Designing a minibinder against thioredoxin-dependent peroxiredoxin

The target is thioredoxin-dependent peroxiredoxin from Alphaproteobacteria: MRLKIGDAITDMIIPDQDGQGVALSSLPGVHGAVIYFYPKDNTPGCTQEAKDFQCLVADFAQIGVNIVGVSRDAATAHVKFRTSQGLTFTLLSDQNGQLCEQFGVLREKTNFGKTAVGIVRSTFVVDTGGVVRKIYDDVRVKGHAEAVLADCRTLFAE

The starting binder is: SEEEKKEEYEKILKQMRRALKKLIKYLEKNPEADKEIYEQFKDMLKVVDENLNKEFKDKDLDKEIFDQGQSLSDYIKDNFEDPEYFLQ

Predicted structure:
């Protein structure tokens, strides 16, 4: 069953890039968080998406929204990815897939003739209560981070 | 069977290699190509080539290779009007 707009996420502890357990309830800024799911560190699409969000980090901060990236890579891989790409936002290491499973982003995908379960690139906007305000399913990277920022400006207009 | 798994794995890797070689060649001709993205595809090709030279093992439907294939396929579909040129 997938999360829908209006659902509250269930809190859980997931390690960040430093191996520190982070509660999902601690992720929002003043108004909310963007939680985006991507398949794999240091691959081209995922690198471009992370760079796009990084370029907008200050704009998201101005409207009280934290950016959080999630993949199933190890925390040590996230450190390398953050360092190589100059990322300053949190990356969560969901190696056992429990966070991905709650958000419903693990689905069958076919790549080069092989079908297997993988992360469907997805983005969720949550407010301070962990309530889902916007969902982007099966994301195409071009223009995405800017669209999310524009939507967050509308959602959290003061 | 293990022989069927080996053949499937090698087929996937060969398809990835073919797509990567086409994509890398395209990027080499584009002076505005992102250098880091280009280098990541070259690194991916190196990994694919190394795995084609390795002895097959039962765990070779490796999540690592599948995730890289997903990222490669996604990038091609996102960035090109005719993704089939690369994916065939």
């Amino acid at each position: 069953m997938r999360l829908k707009i209006g659902d509250a996420i269930t809190d859980m502890i997931i390690p960040d890039q430093d191996g520190q357990g982070v509660a999902l309830s601690s992720l929002p800024g003043v108004h909310g968080a963007v939680i985006y799911f991507y398949p794999k560190d240091n691959t081209p699409g995922c690198t471009q998406e992370a760079k796009d969000f990084q370029c907008l980090v200050a704009d998201f901060a101005q409207i009280g929204v934290n950016i959080v990236g999630v993949s199933r890579d190890a925390a040590t891989a996230h450190v390398k990815f953050r360092t190589s790409q100059g990322l300053t936002f949190t990356l969560l290491s969901d190696q056992n897939g429990q966070l991905c499973e709650q958000f419903g982003v693990l689905r069958e995908k076919t790549n080069f003739g092989k079908t297997a379960v993988g992360i469907v690139r997805s983005t969720f906007v949550v407010d301070t209560g962990g309530v889902v305000r916007k969902i982007y399913d099966d994301v195409r990277v071009k223009g995405h981070a800017e669209a999310v920022l524009a939507d967050c400006r509308t959602l959290f207009a003061e | 069977s293990e022989e069927e798994k080996k053949e499937e794995y090698e087929k996937i890797l060969k398809q990835m290699r073919r797509a990567l070689k086409k994509l890398i060649k395209y990027l080499e001709k584009n002076p505005e190509a992102d250098k880091e993205i280009y280098e990541q595809f070259k690194d991916m090709l190196k990994v694919v080539d190394e795995n084609l030279n390795k002895e097959f093992k039962d765990k070779d439907l490796d999540k690592e290779i599948f995730d890289q294939g997903q990222s490669l396929s996604d990038y091609i579909k996102d960035n090109f009007e005719d993704p089939e040129y690369f994916l065939q």

Every structure here, and every verdict on whether binding rises, falls or holds, is computed rather than measured.

1. Is binding impaired by Q15N in the binder? No, it is predicted to be preserved. Q15, in helix 1, rests against the target's F112, and asparagine, the same amide on a shorter stem, still reaches that ring. With nothing gained, we keep the starting design.

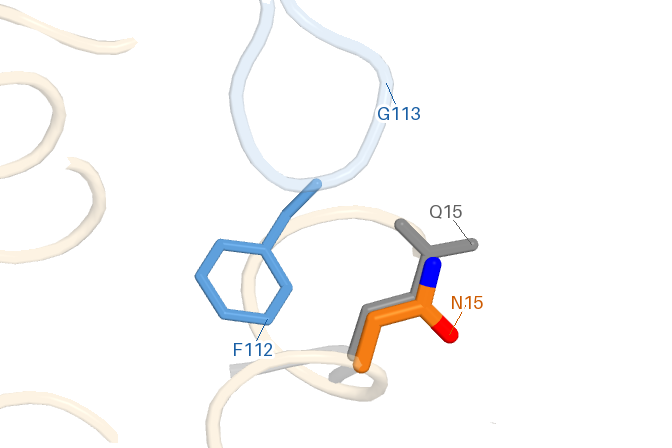
Q15N is shown near the target's F112 and G113, with the old side chain gray, the new one orange and target residues blue. Only one of the repeated predictions is pictured each time, with dashes for its possible hydrogen bonds; the description keeps to bonds found in a majority of the models.

2. Does the I37E+E64Q+F66P+G69E variant hold on to the target more tightly? Seemingly not; its predicted grip loosens sharply. In the starting binder, I37 lies against the target's P44 and T47, E64 forms a salt bridge with its K40, F66 covers its K109, N111 and A116, and G69 grazes its N111 and F112. The variant cannot be placed reliably on the target. Proline may distort helix 3, but with the mutations made together, we cannot single one out.

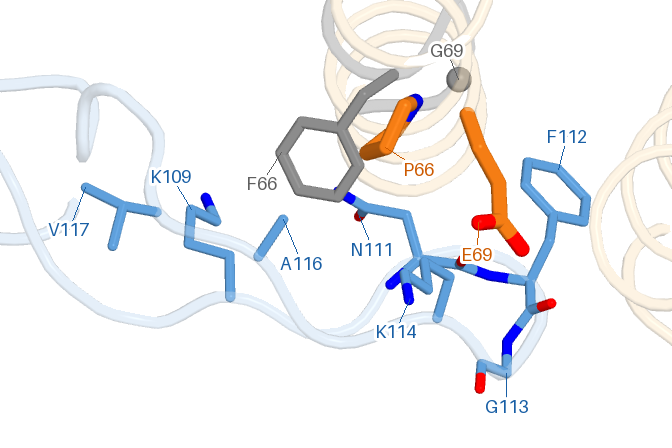
F66P and G69E are overlaid on the earlier pose, near the target's K109, N111, F112 and A116.

3. If you tried Q68M in the binder, what would you anticipate for binding? The prediction is an improvement. Q68, in helix 3, only brushes the target's T43, and methionine only brushes its K40, so direct contact explains little. Next door, the binder's D67 gains a salt bridge to the target's R72. That may outweigh what is lost, namely I37's contact with target T47 and D78's hydrogen bond to the target backbone at V141. We carry Q68M forward.

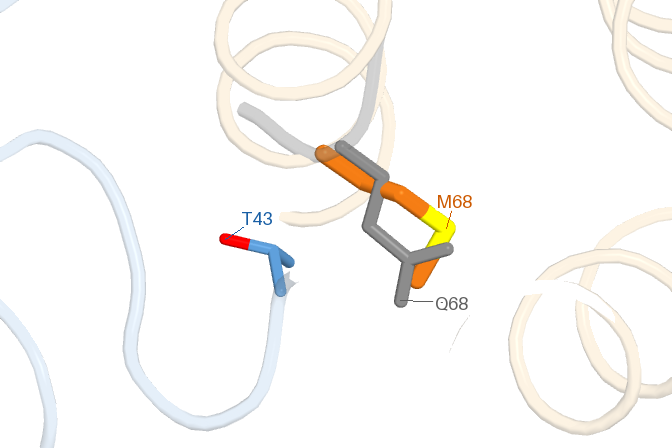
Q68M is shown with the target's T43.

4. Would the binder bind better or worse after G69V? Neither; it is expected to be similar. Valine gives this helix 3 position a side chain that settles against the target's N111 and F112, which glycine hardly reaches. Contacts elsewhere come and go, with the binder's A19 leaving that same F112, so the gains and losses may cancel. G69 stays.

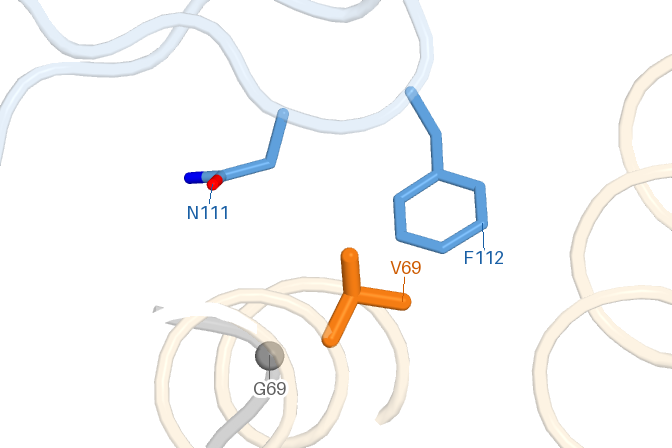
G69V is shown beside the target's N111 and F112.

5. Compare the F41E+K63L+E64D+Y75K variant with the best design so far: which binds more tightly? The best design so far does, by a wide predicted margin. There, F41 and Y75 both press on the target's P44, K63 lies along its R72, and E64 pairs with its K40. No trustworthy binding geometry emerges for the variant. Replacing aromatic rings with charges around a nonpolar proline is a plausible cause, though this design does not isolate it.

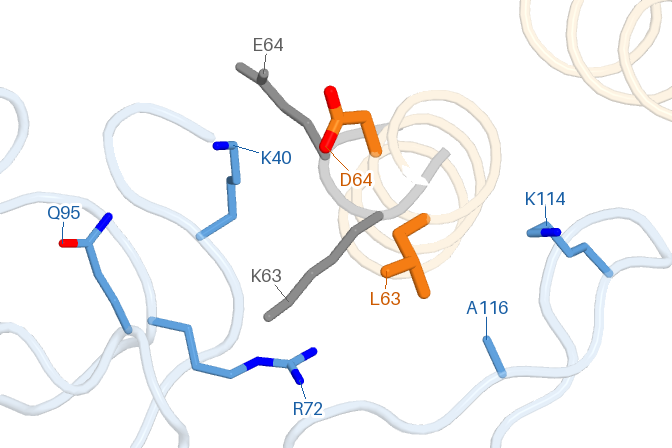
K63L and E64D are overlaid on the earlier pose, near the target's K40, R72 and Q95.

6. How does the I37R variant stack up against the best design so far? Behind it, in predicted binding. From helix 2, arginine keeps isoleucine's contact with the target's P44 and adds hydrogen bonds to that residue's backbone and to target Q48. But the binder's Q40, a turn away, loses its packing against the target's N42, T43 and T47. The new bonds apparently fail to pay for unsettling a neighbour.

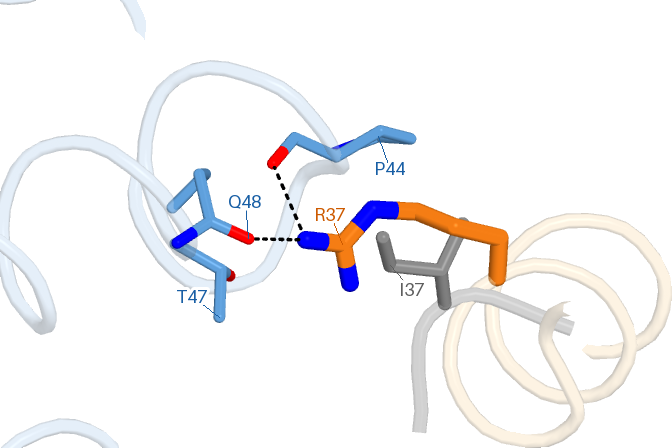
I37R is shown with the target's P44, T47 and Q48.

7. Is binding impaired by Q70S? Not at all; it is predicted to be enhanced. Q70, in helix 3, fits against the target's P39, K109 and N111 and hydrogen-bonds to its backbone at I119. Serine trades all this for a hydrogen bond to target K109, while the binder's D74 gains a salt bridge to the same lysine. Perhaps the smaller side chain leaves the lysine room to meet both partners. Q70S joins Q68M.

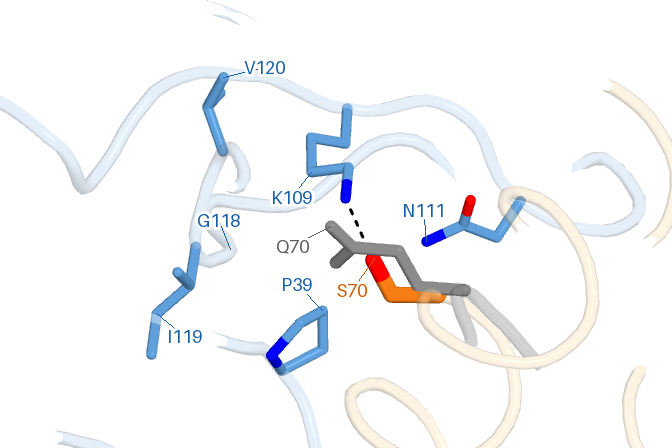
Q70S is shown among the target's P39, K109, N111 and I119.

8. Does the D74I variant hold on to the target more tightly? Seemingly not; its modelled grip is far looser. D74, in helix 3, forms salt bridges with the target's K109 and R121. Isoleucine merely skims those residues and the target's P39. The likely cost is that these positive charges lose their shared negative partner and get little packing in return.

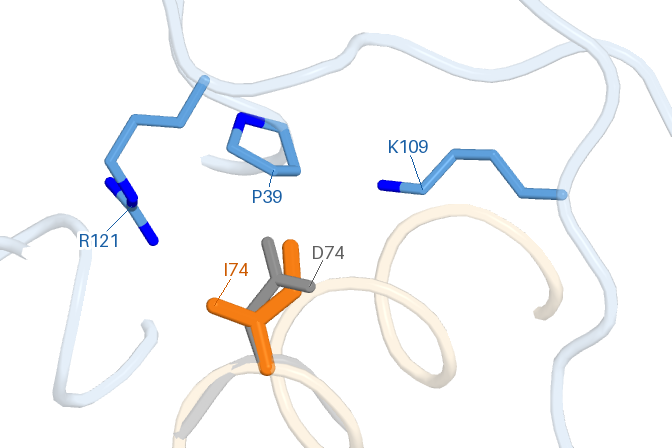
D74I is shown with the target's P39, K109 and R121.

9. If you tried Q15E, what outcome would you anticipate? Essentially no change in predicted binding. Glutamate leans on the target's F112 just as glutamine and asparagine do, suggesting that this contact tolerates modest differences in length and charge. Extra packing elsewhere, of binder E8 on target K114 and binder D78 on target R140, brings no clear benefit. The best design so far is unchanged.

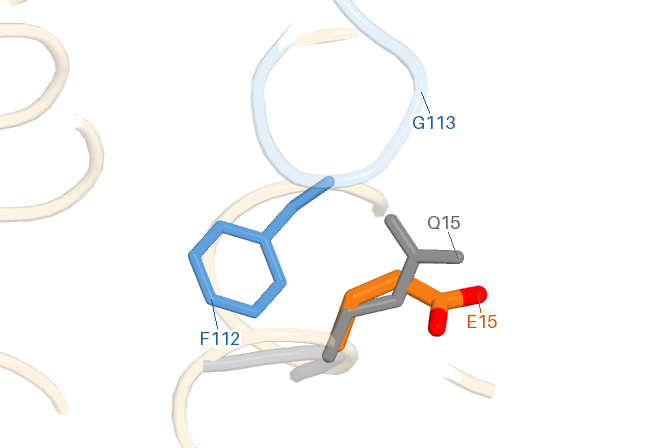
Q15E is shown near the target's F112 and G113.

10. Would the binder bind better or worse after E8Y+F41N+M44F+D74L? Much worse, by prediction. Y8 finds a hydrogen bond to the target backbone at G113, but in helix 2, N41 scarcely reaches the target's P44, and F44 gives up methionine's contact with its T43. L74 forfeits the salt bridges to the target's K109 and R121. That echoes D74I and could account for much of the decline, although the other mutations may contribute.

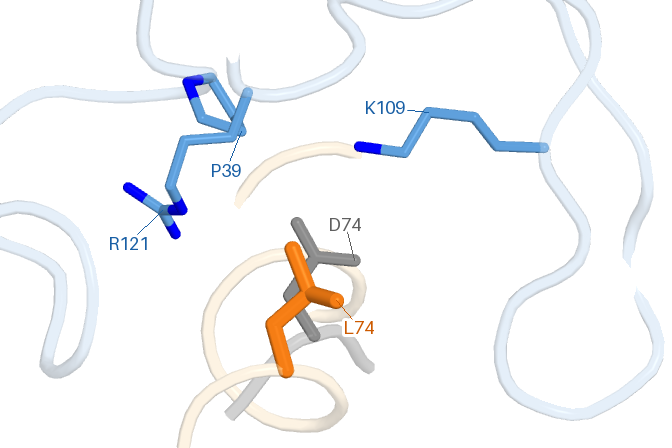
D74L is shown with the target's P39, K109 and R121.

11. Compare the F66E variant with the best design so far: which binds more tightly? The best design so far is predicted to. F66 stretches from helix 3 across the target's K109, N111, K114 and A116, all in strands. Glutamate retains only K114 and A116 and forms no salt bridge with either lysine. Lost packing or a poorly accommodated carboxylate could be responsible; an opposite charge nearby does not guarantee a pairing.

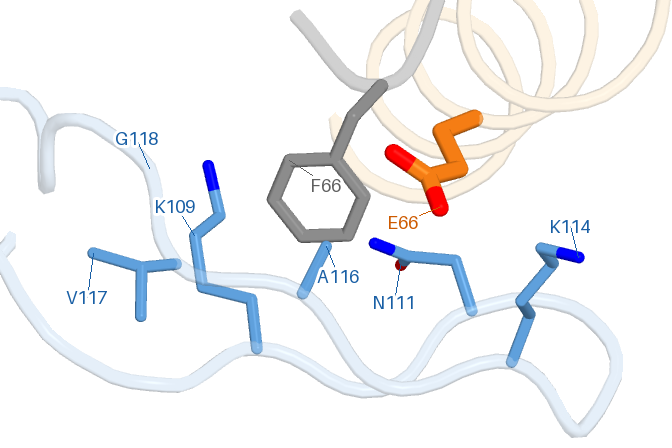
F66E is shown against the target's K109, N111, K114 and A116.

12. How does the Q15E+L61D+D62F+K63Q variant stack up against the best design so far? Ahead of it, in computed binding. Position 15 stays on the target's F112, and position 61 has no lasting target contact before or after. F62 exchanges aspartate's salt bridge with target K114 for packing against that lysine and target A116. Q63 gives up a hydrogen bond to the target backbone at Q95 but makes one to target R72, while still lying against it. Added nonpolar contact and less positive charge beside the arginine may both help, though neither is tested alone. All four mutations go forward.

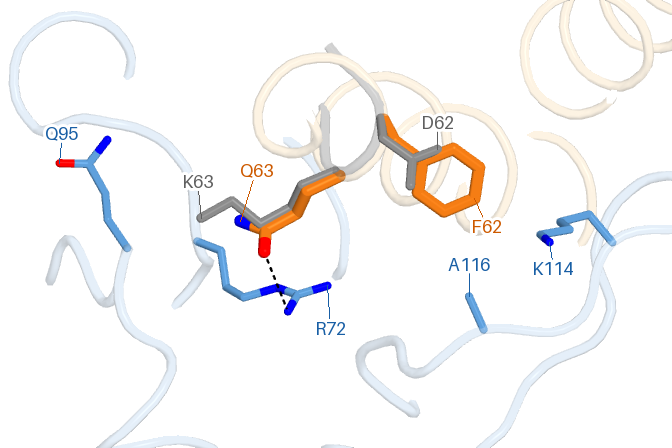
K63Q and D62F are shown with the target's R72, Q95, K114 and A116.

13. Is binding impaired by Q63D? No, it is expected to hold. The shorter aspartate loses glutamine's hydrogen bond and packing with the target's R72, and hardly reaches it despite the complementary charge. That hydrogen bond therefore seems dispensable. We keep Q63.

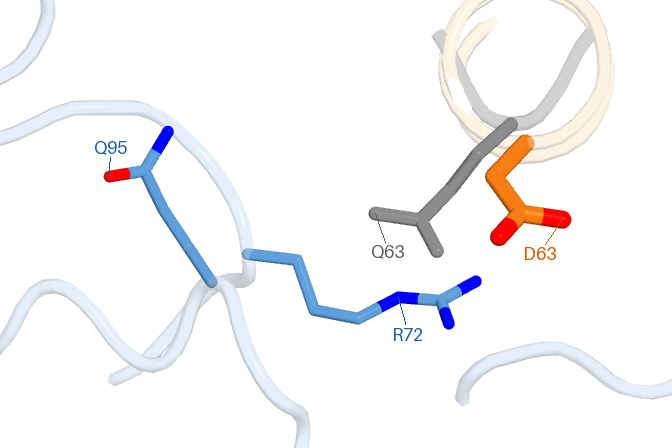
Q63D is shown near the target's R72 and Q95.

14. Does the S71F variant hold on to the target more tightly? Seemingly not; its predicted hold weakens drastically. S71, in helix 3, nestles against the target's T43 and hydrogen-bonds to it. With phenylalanine, the binder has no convincing placement on the target. Most likely the ring is too bulky for this spot, and it also lacks serine's hydroxyl.

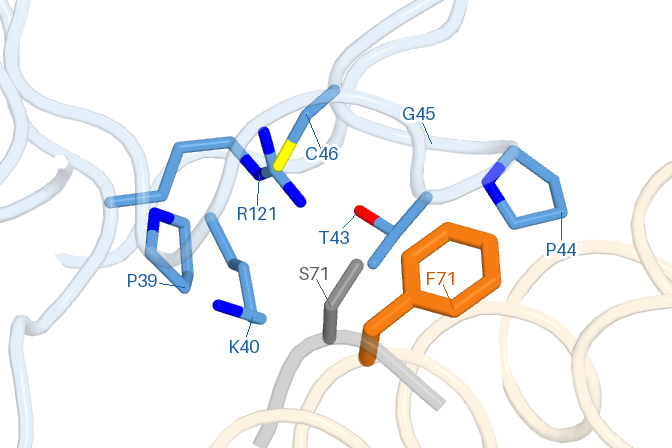
S71F is shown with the target's P39, T43, P44 and R121.

15. If you tried F66R, what would you anticipate for binding? Essentially no change is predicted. Arginine keeps none of the ring's steady contacts with the target's K109, N111, K114 and A116. New contacts might compensate, as binder S71 meets target P39 and binder K77 bonds to the target backbone at T110, but the contacts do not fully explain the result. Evidently, losing the ring cannot by itself explain the decline with F66E. F66 stays.

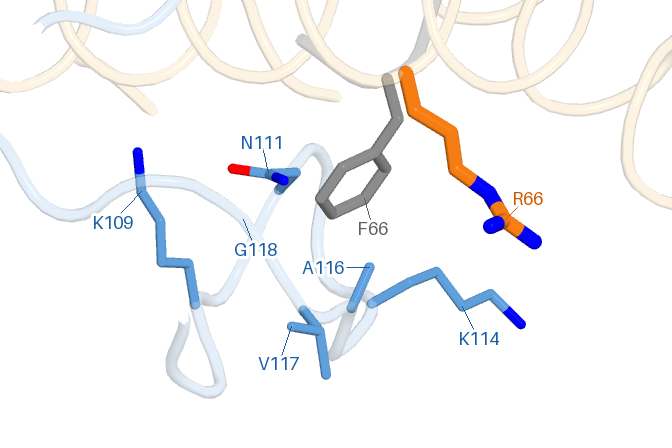
F66R is shown with the target's K109, N111, K114 and A116.

The best design overall is design 12, which carries Q15E+L61D+D62F+K63Q+Q68M+Q70S. Its interface is modelled with confidence, and it is predicted to bind far better than the start: SEEEKKEEYEKILKEMRRALKKLIKYLEKNPEADKEIYEQFKDMLKVVDENLNKEFKDKDDFQEIFDMGSSLSDYIKDNFEDPEYFLQ

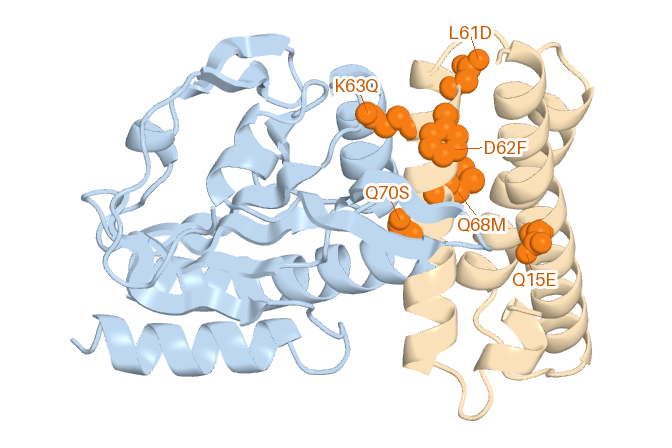
The final complex is shown with the target pale blue, the binder pale orange and the side chains that differ from the start as orange spheres.

So what does this target want from a binder? The predictions favor a helix 3 with short polar side chains at its centre: aspartate at 74 to pair with the target's K109 and R121, serine at 71 to bond with its T43, and serine rather than glutamine at 70. They also favor methionine at 68 and, as a group, E15, D61, F62 and Q63. Around this core, the binder's I37, Q40, F41 and Y75 surround the target's P44, while M16, A19, L72 and L87 give its F112 a nonpolar seat, though most of these are not tested individually.

Binder positions 15 and 63 appear tolerant of the polar replacements tried alone, 69 accepts valine, and 66 accepts phenylalanine or arginine. The predictions argue against a nonpolar residue at 74, a bulky ring at 71, arginine at 37 and glutamate at 66. Less certainly, since the evidence comes from combined mutations, they discourage proline within helix 3 and charges in place of the rings at 41 and 75.